The target is the head-tail adaptor protein from Paenibacillus: MVKTNMIVKVQRHSQRYNENNNPIGDPEFQDVATGVHAFVRYVTGQLRQEEPGLLPTSTHLVRMQNTVRVLRPNDPTLSKPDRIVLNGRPYQVDAIDDIQFPGLYQIQLSEDMR

The starting antibody Fv, numbered sequentially along each chain: VH: QVQLQQPGAELVKPGASVRLSCKASGYTFTDYFIYWVRQRPGQGLQSIGGILAIFDFENFNERFKTKATLTVDKSSSIAYLQLNSLTSEDSAVYYCTRLDFLLNSHEFDYWGQGTLVTVSA VL: DIQMTQTTSSLSASLGDRVTISCRASQDISNKLNWYQQKPDGTVKLLIYYTSNLYSGVSSRFSGSGSGTDYSLTIKNLEQEDIATYFCQQYKTAPLTFGGGTKLEIK

Predicted starting complex, target first:
Amino acid sequence: MVKTNMIVKVQRHSQRYNENNNPIGDPEFQDVATGVHAFVRYVTGQLRQEEPGLLPTSTHLVRMQNTVRVLRPNDPTLSKPDRIVLNGRPYQVDAIDDIQFPGLYQIQLSEDMR
Amino acid sequence: QVQLQQPGAELVKPGASVRLSCKASGYTFTDYFIYWVRQRPGQGLQSIGGILAIFDFENFNERFKTKATLTVDKSSSIAYLQLNSLTSEDSAVYYCTRLDFLLNSHEFDYWGQGTLVTVSA
Amino acid sequence: DIQMTQTTSSLSASLGDRVTISCRASQDISNKLNWYQQKPDGTVKLLIYYTSNLYSGVSSRFSGSGSGTDYSLTIKNLEQEDIATYFCQQYKTAPLTFGGGTKLEIK
């Protein structure tokens, strides 16, 4: 199991508006944070034995400071879950735990496309 | 192999401060919390708090916020616990231990041998 | 804070015996419990994580069980090296808390 320190981006699907409060185009994913320091671990069968609460679809665990806001998948302001971009590839945010270590997120990611 | 090395004992006077060291080896120091755990004579273990060097992030037990300060020296792989305004109630063994912050199980998998702090006039 | 209680502070047994050490939480901890061994010289080692999973290199003579608020560590075929104090630790809610320990002695 390899732990990897990497720089990621946070993206959010949102509607843009002009100065008259009218929509500009369709909603799309936009960078809401870049240059984010994160610790990433690929989910393997061994890790699932150690972490029995992992979602079946999870492909990555991520730890990052909560100074960069990542919204929960069920947040009412979202039309689609937030994404984390790592190594140029976007992954969907499926779960966030910020209770174990107040000030750090644990984020479960899945592949956006399978 | 993973090792956490601590000095065996410290003798200090009431009202003074002491800084305890924990030298880590055999793993990537910045990838893990170092936690500090206190054991008073004849008593159980109390978590003091932990520090995660990669983020300069601290997770303190609220009861120790004013008593203790956690620091690290990343280049030497040493974690420090500073205890302030010592009283006889601070006499205890102080362990450092390692926690993998990516796992949810909060298991302390490797422990130092502990430093006995004795506070006496 | 979640209080962890090990009501038996000291336990005496013979070589080859099977012993069970109990740990009770003040509220449900949903199996988020680890067990540690502290040898007489002060050396501390992890034995079991998440109630029942043996840590790497730990003898299969150790086993853990429980749910809700009630947990136990079982040691079978006691050996001289099992002389130690055994602690439980919860991680359901911060701060992390430990039981008071159960000292095991061999007759």

All structures and binding effects here are computed predictions, not measurements.

## Round 1: heavy D31M + D100E

Heavy D31, in CDR-H1, rests against target F39, and heavy D100, in CDR-H3, forms salt bridges with target K3 and R41. The predicted outcome is a complex about as stable as before, so the starting design remains the baseline.

The glutamate keeps both salt bridges. The methionine keeps target F39, reaches N5 and hydrogen-bonds to K3 through the backbone, but the pair brings no net gain.

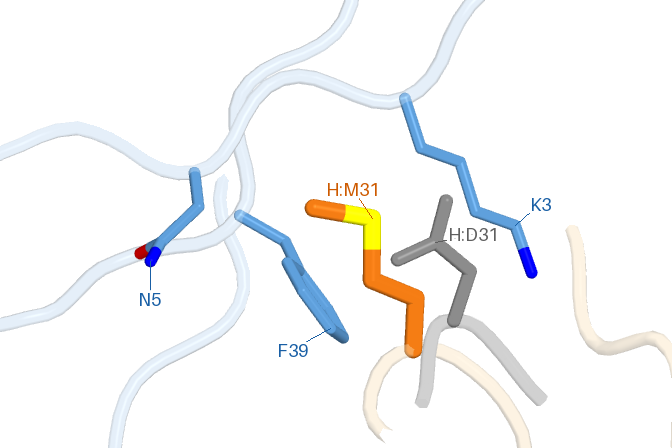
Heavy D31M beside target K3, N5 and F39, with the old side chain gray, the new one orange and target residues blue. Dashes in these pictures mark polar contacts in a single prediction; only those that persist from model to model count as bonds in the text.

## Round 2: heavy F101Y + N104H

In CDR-H3, heavy F101 lies against target F39 and R63, with a backbone hydrogen bond to R63, while heavy N104 hydrogen-bonds to target E51 and Q106. According to the model, these swaps sharply decrease binding.

No reliable pose emerges. Histidine may be unable to reproduce the asparagine's hydrogen bonds, but this round cannot separate the swaps.

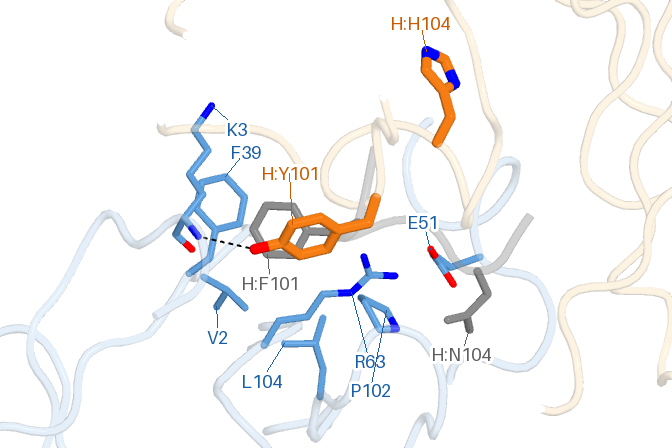
Heavy F101Y + N104H near target F39, E51 and R63.

## Round 3: heavy I54T + L99V

Heavy I54, in CDR-H2, touches target F39, and heavy L99, in CDR-H3, touches target F101. With both swapped, predicted affinity is much worse.

The model cannot place this variant with confidence. Each swap shrinks a hydrophobic side chain beside an aromatic ring, which plausibly loosens the fit.

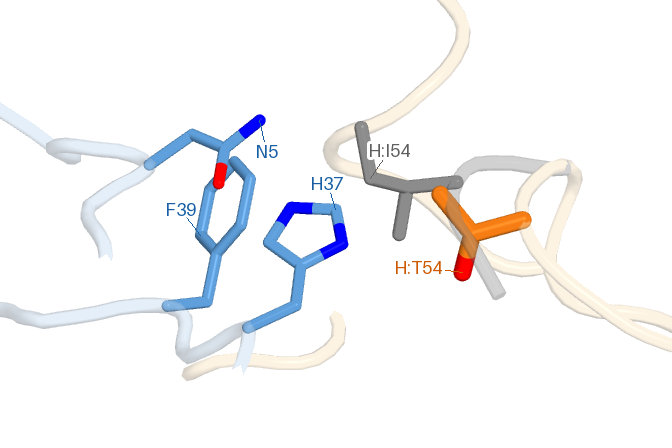
Heavy I54T laid onto the earlier design's pose, with target N5, H37 and F39.

## Round 4: heavy L52V + F55T + N59Y

All three sit in CDR-H2. Heavy L52 grazes target L104, heavy F55 nestles among target H37, M64, Q65 and L104, and heavy N59 meets target F101. In this variant, the modelled interaction is greatly weakened.

The pose is uncertain. I suspect the lost ring, since threonine covers far less surface, though either other swap could contribute.

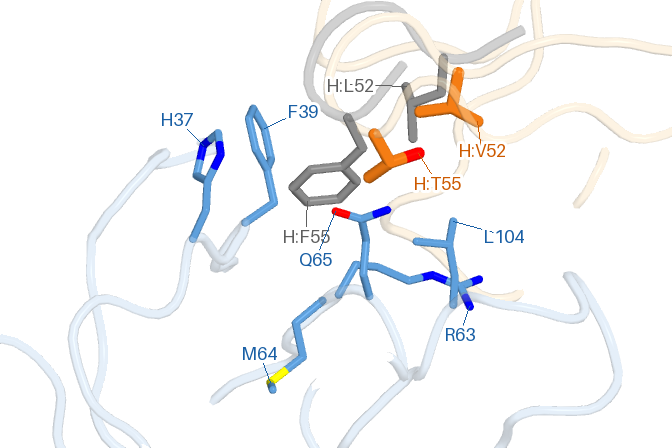
Heavy F55T + L52V laid onto the earlier design's pose, with target H37, M64, Q65 and L104.

## Round 5: heavy I54N

This time heavy I54, the neighbor of target F39, changes alone. What the swap produces is weaker predicted binding.

There is no dependable pose to inspect. Asparagine is similar in size but polar, suggesting that this spot prefers a hydrophobic side chain.

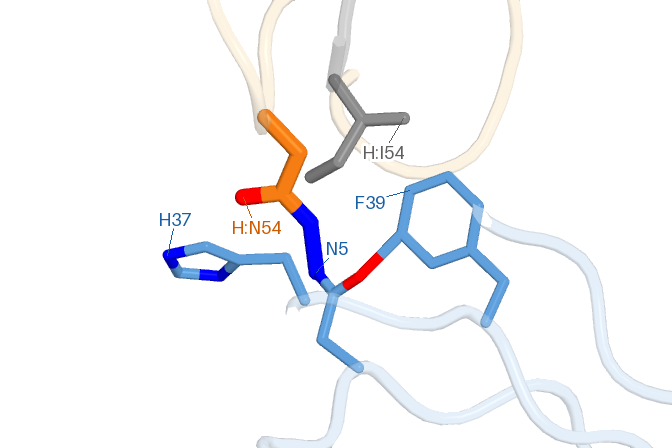
Heavy I54N near target N5, H37 and F39.

## Round 6: heavy F55Y + F57L + L103Y

Heavy F55 occupies the patch around target H37 and M64, heavy F57 covers the target's F101–L104 stretch, and heavy L103 lies along target E50 and E51. The variant is predicted to perform far worse than the baseline.

Its placement is unresolved. The added hydroxyl, the lost ring and the bulkier CDR-H3 residue could each disturb the fit.

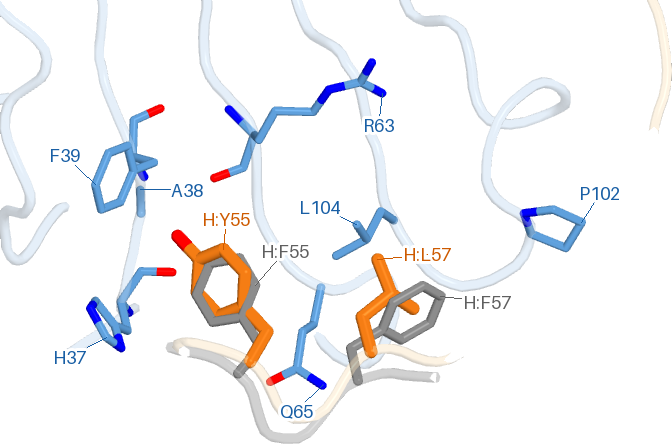
Heavy F55Y + F57L laid onto the earlier design's pose, with target H37, Q65, P102 and L104.

## Round 7: heavy L103I + light N53K + A94Q

Heavy L103 touches target E50 and E51. Light N53, in CDR-L2, only brushes target Q49, and light A94, in CDR-L3, has no consistent partner. The computed outcome is a more stable complex, and this becomes the baseline.

Heavy I103 reaches target L61 and Q108 and makes a backbone hydrogen bond to E51. Light K53 leans on target P52, while light Q94 hydrogen-bonds to the backbone of target Q100 and touches target F101. Heavy D100 loses its salt bridges. Better hydrophobic packing and a longer polar reach may compensate, but no single swap can take the credit.

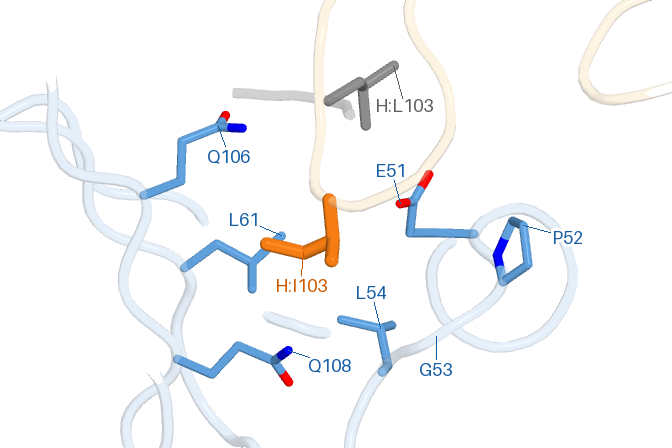
Heavy L103I, with the old binder laid onto the new pose, near target E51, L61 and Q108.

## Round 8: heavy I54S + H106L + light Q94A

Heavy I54 now contacts target N5. Heavy H106, in CDR-H3, and light Q94 both engage target Q100 and F101. The model has binding falling steeply.

The serine scarcely reaches target N5, H37 and F39. The leucine and alanine keep target F101 but let go of Q100. Losing polar partners for that glutamine, along with hydrophobic bulk at heavy 54, is a likely explanation.

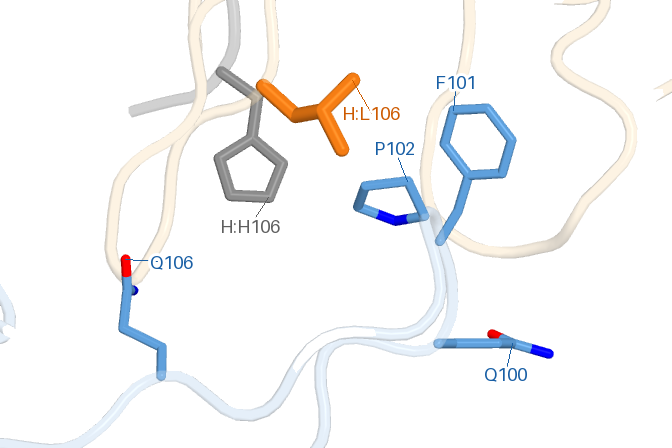
Heavy H106L near target Q100, F101, P102 and Q106.

## Round 9: heavy L102I + H106T

Heavy L102, in CDR-H3, lies against target R41 and E51, with a backbone hydrogen bond to Q106. Heavy H106 touches target Q100 and F101. Predicted affinity improves, and both swaps are carried forward.

The isoleucine keeps the leucine's contacts and adds target L47. The threonine hydrogen-bonds to target Q100, as the leucine tried there could not, and heavy D100 regains its salt bridge with target R41. Each side chain seems better matched to its surroundings, though their shares are unknown.

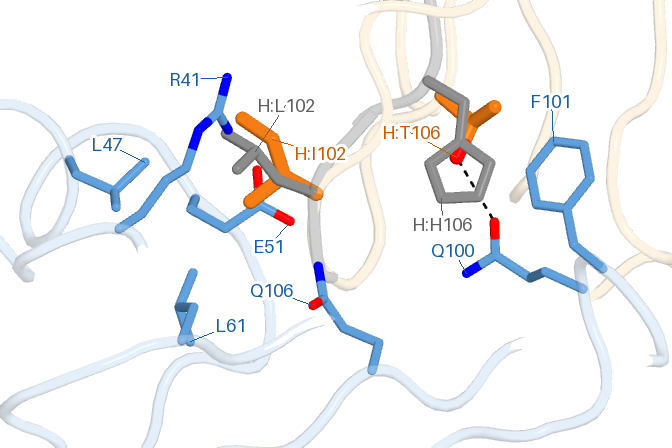
Heavy L102I + H106T near target R41, L47, E51, Q100 and F101.

## Round 10: heavy D31W

Heavy D31 currently touches target T4 and F39. In the tryptophan variant, the modelled interaction is strengthened, making it the new baseline.

The indole spreads across target K3, T4 and F39, and the residue hydrogen-bonds to N5. A broad ring with a hydrogen-bond donor probably suits this partly polar strand surface. Methionine reached similar residues without a gain, though in another background and alongside another swap.

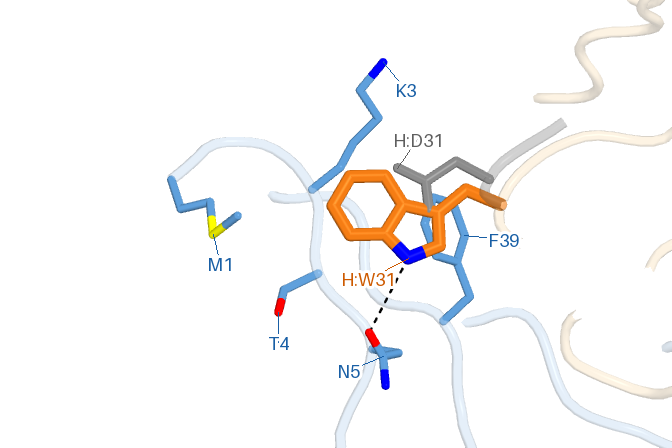
Heavy D31W near target K3, T4, N5 and F39.

## Round 11: heavy I102F + light Y50R

Heavy I102 sits among target R41, L47 and E51, bonded through the backbone to Q106. Light Y50, in CDR-L2, rests on target P52. Together the swaps produce much weaker predicted binding.

The phenylalanine touches target R41 and L61 but gives up L47, E51 and the hydrogen bond, so it may be too bulky. The arginine still meets target P52, although it may suit proline less well than a ring does.

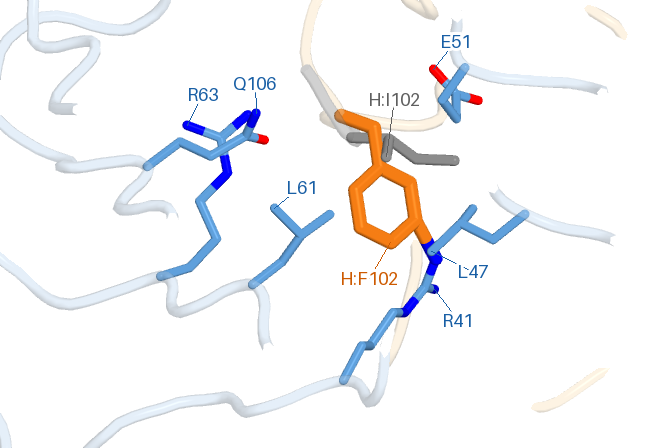
Heavy I102F near target R41, L47, E51, L61 and Q106.

## Round 12: heavy F101N + I103D

Heavy F101 now contacts target R63, Q100, F101 and Q106. Heavy I103 contacts target E51, G53, L54, L61 and Q108. Against the target, the variant is computed to fall well short of the baseline.

No trustworthy pose is found. Both swaps strip hydrophobic surface from CDR-H3, and the aspartate may also be repelled by target E51.

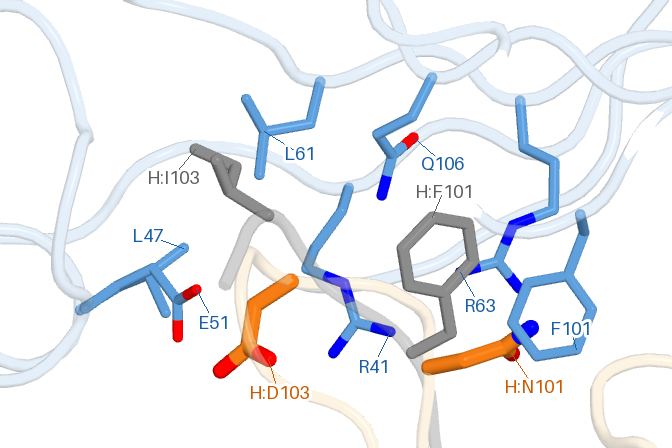
Heavy I103D + F101N laid onto the earlier design's pose, with target E51, L61, R63 and F101.

## Round 13: heavy F101D

Heavy F101 changes alone, at its seat between target R63 and F101. The predicted outcome is a strongly destabilized complex.

The aspartate finds a salt bridge with target R41 but abandons the ring's contacts. Heavy I102 and I103 also lose their backbone hydrogen bonds to target Q106 and E51, so the ring probably holds this stretch of loop in register.

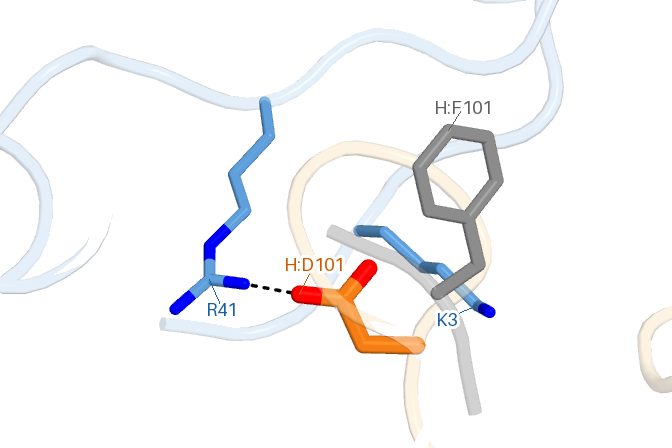
Heavy F101D, with the old binder laid onto the new pose, near target K3 and R41.

## Round 14: heavy F33H + light Y91P

Heavy F33, in CDR-H1, lies against target F101 and L104, while light Y91, in CDR-L3, just skims target Q100. According to the model, binding decreases markedly.

The binding mode is uncertain. Histidine is a polar substitute beside two hydrophobic residues, and proline could distort CDR-L3. Either might be responsible.

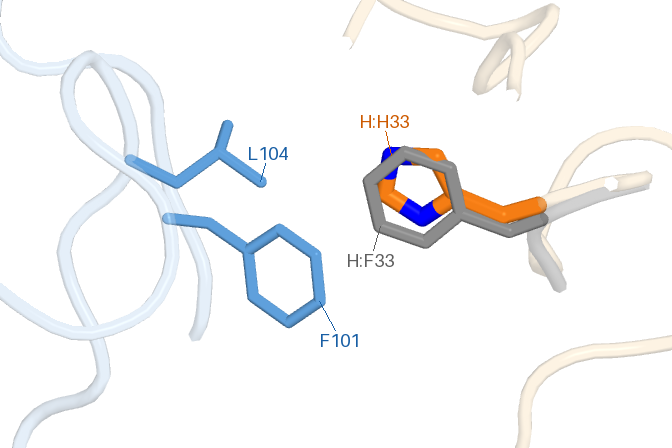
Heavy F33H laid onto the earlier design's pose, with target F101 and L104.

## Round 15: heavy F101Y

The ring contacting target R63, Q100, F101 and Q106 gains a hydroxyl. Predicted affinity is about maintained, and the baseline keeps its phenylalanine.

The tyrosine preserves those contacts, touches target L104 and adds hydrogen bonds to D97 and Q106. The cost of desolvating the hydroxyl may cancel their benefit. This tolerance points toward heavy N104H as the trouble in round 2, though the background has since changed.

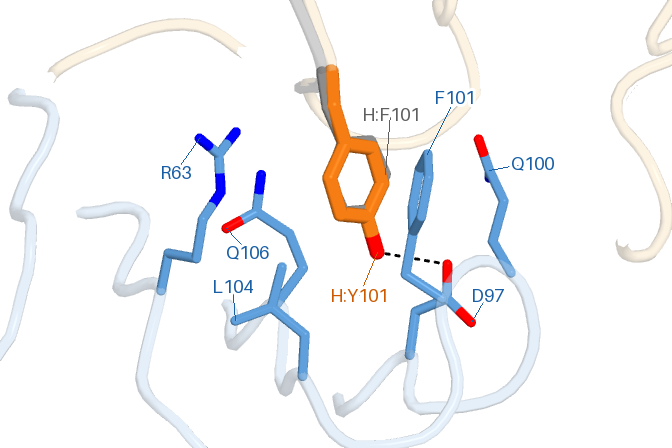
Heavy F101Y near target R63, D97, Q100, F101 and Q106.

## Round 16: heavy F55Y + F57M + light Y91E

Heavy F55 contacts target H37, A38, R63, M64, Q65 and L104. Heavy F57 covers target P102, G103 and L104, and light Y91 is at the fringe of target Q100. In this variant, the predicted interaction is severely weakened.

The pose shifts. The tyrosine hydrogen-bonds to the backbone of target H37 but leaves A38, R63 and M64, and the methionine retains only L104. The glutamate gains a backbone hydrogen bond to target Q100, while CDR-H1 loses its hold on target K3. The new bonds apparently cannot repay the lost packing.

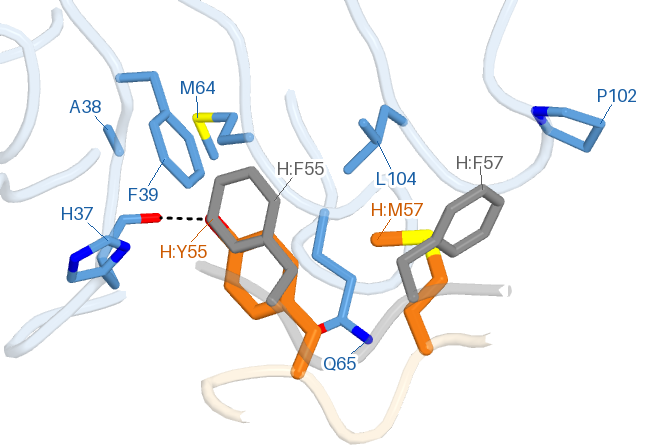
Heavy F55Y + F57M near target H37, M64, Q65, P102 and L104.

## Round 17: heavy F101Q

Heavy F101, with its ring contacts and backbone hydrogen bond to target R63, becomes glutamine. What this produces in the model is far weaker binding.

The backbone bond survives, and the glutamine touches target I99 and F101. However, heavy D100 loses its salt bridge to target R41, and heavy I102 its bond to target Q106. As with aspartate, removing the ring seems to unsettle its neighbors.

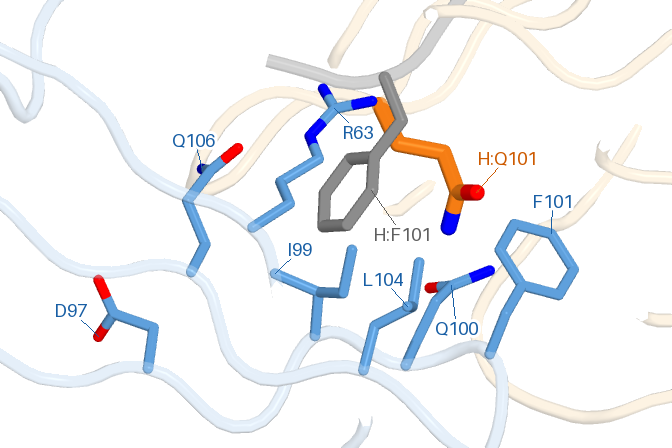
Heavy F101Q near target R63, I99, F101 and Q106.

## The final design

The best design is the round 10 baseline, carrying heavy D31W + L102I + L103I + H106T and light N53K + A94Q. It is predicted to bind far better than the start, with a confidently modelled interface.

Its sequence: VH: QVQLQQPGAELVKPGASVRLSCKASGYTFTWYFIYWVRQRPGQGLQSIGGILAIFDFENFNERFKTKATLTVDKSSSIAYLQLNSLTSEDSAVYYCTRLDFIINSTEFDYWGQGTLVTVSA VL: DIQMTQTTSSLSASLGDRVTISCRASQDISNKLNWYQQKPDGTVKLLIYYTSKLYSGVSSRFSGSGSGTDYSLTIKNLEQEDIATYFCQQYKTQPLTFGGGTKLEIK

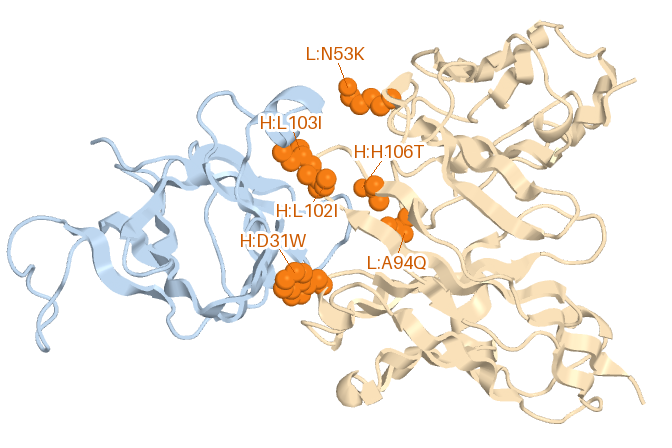
The final complex, with the target pale blue, the binder pale orange and side chains that differ from the start as orange spheres.

## What this target wants

The predictions favor an interface carried by the heavy chain, with an aromatic ring at heavy 101, either phenylalanine or tyrosine, against target R63 and F101. Beside it, they favor isoleucines at heavy 102 and 103, reaching target L47, L54 and L61. Heavy D100 pairs with target R41, and heavy N104 and S105 hydrogen-bond to target E51.

On the strand surface around target N5 and F39, single swaps support tryptophan at heavy 31 and hydrophobic isoleucine at heavy 54. Phenylalanines at heavy 33, 55 and 57 surround target L104 and look worth keeping, although they were only changed in combination. Target Q100 appears to prefer polar partners, such as heavy T106 and light Q94, while light Y50 and K53 cover target P52.

Above all, the predictions argue against aspartate or glutamine at heavy 101 and a polar residue at heavy 54, and more tentatively against a bulky ring at heavy 102. In these models, a new hydrogen bond or salt bridge does not make up for losing a well-seated aromatic side chain.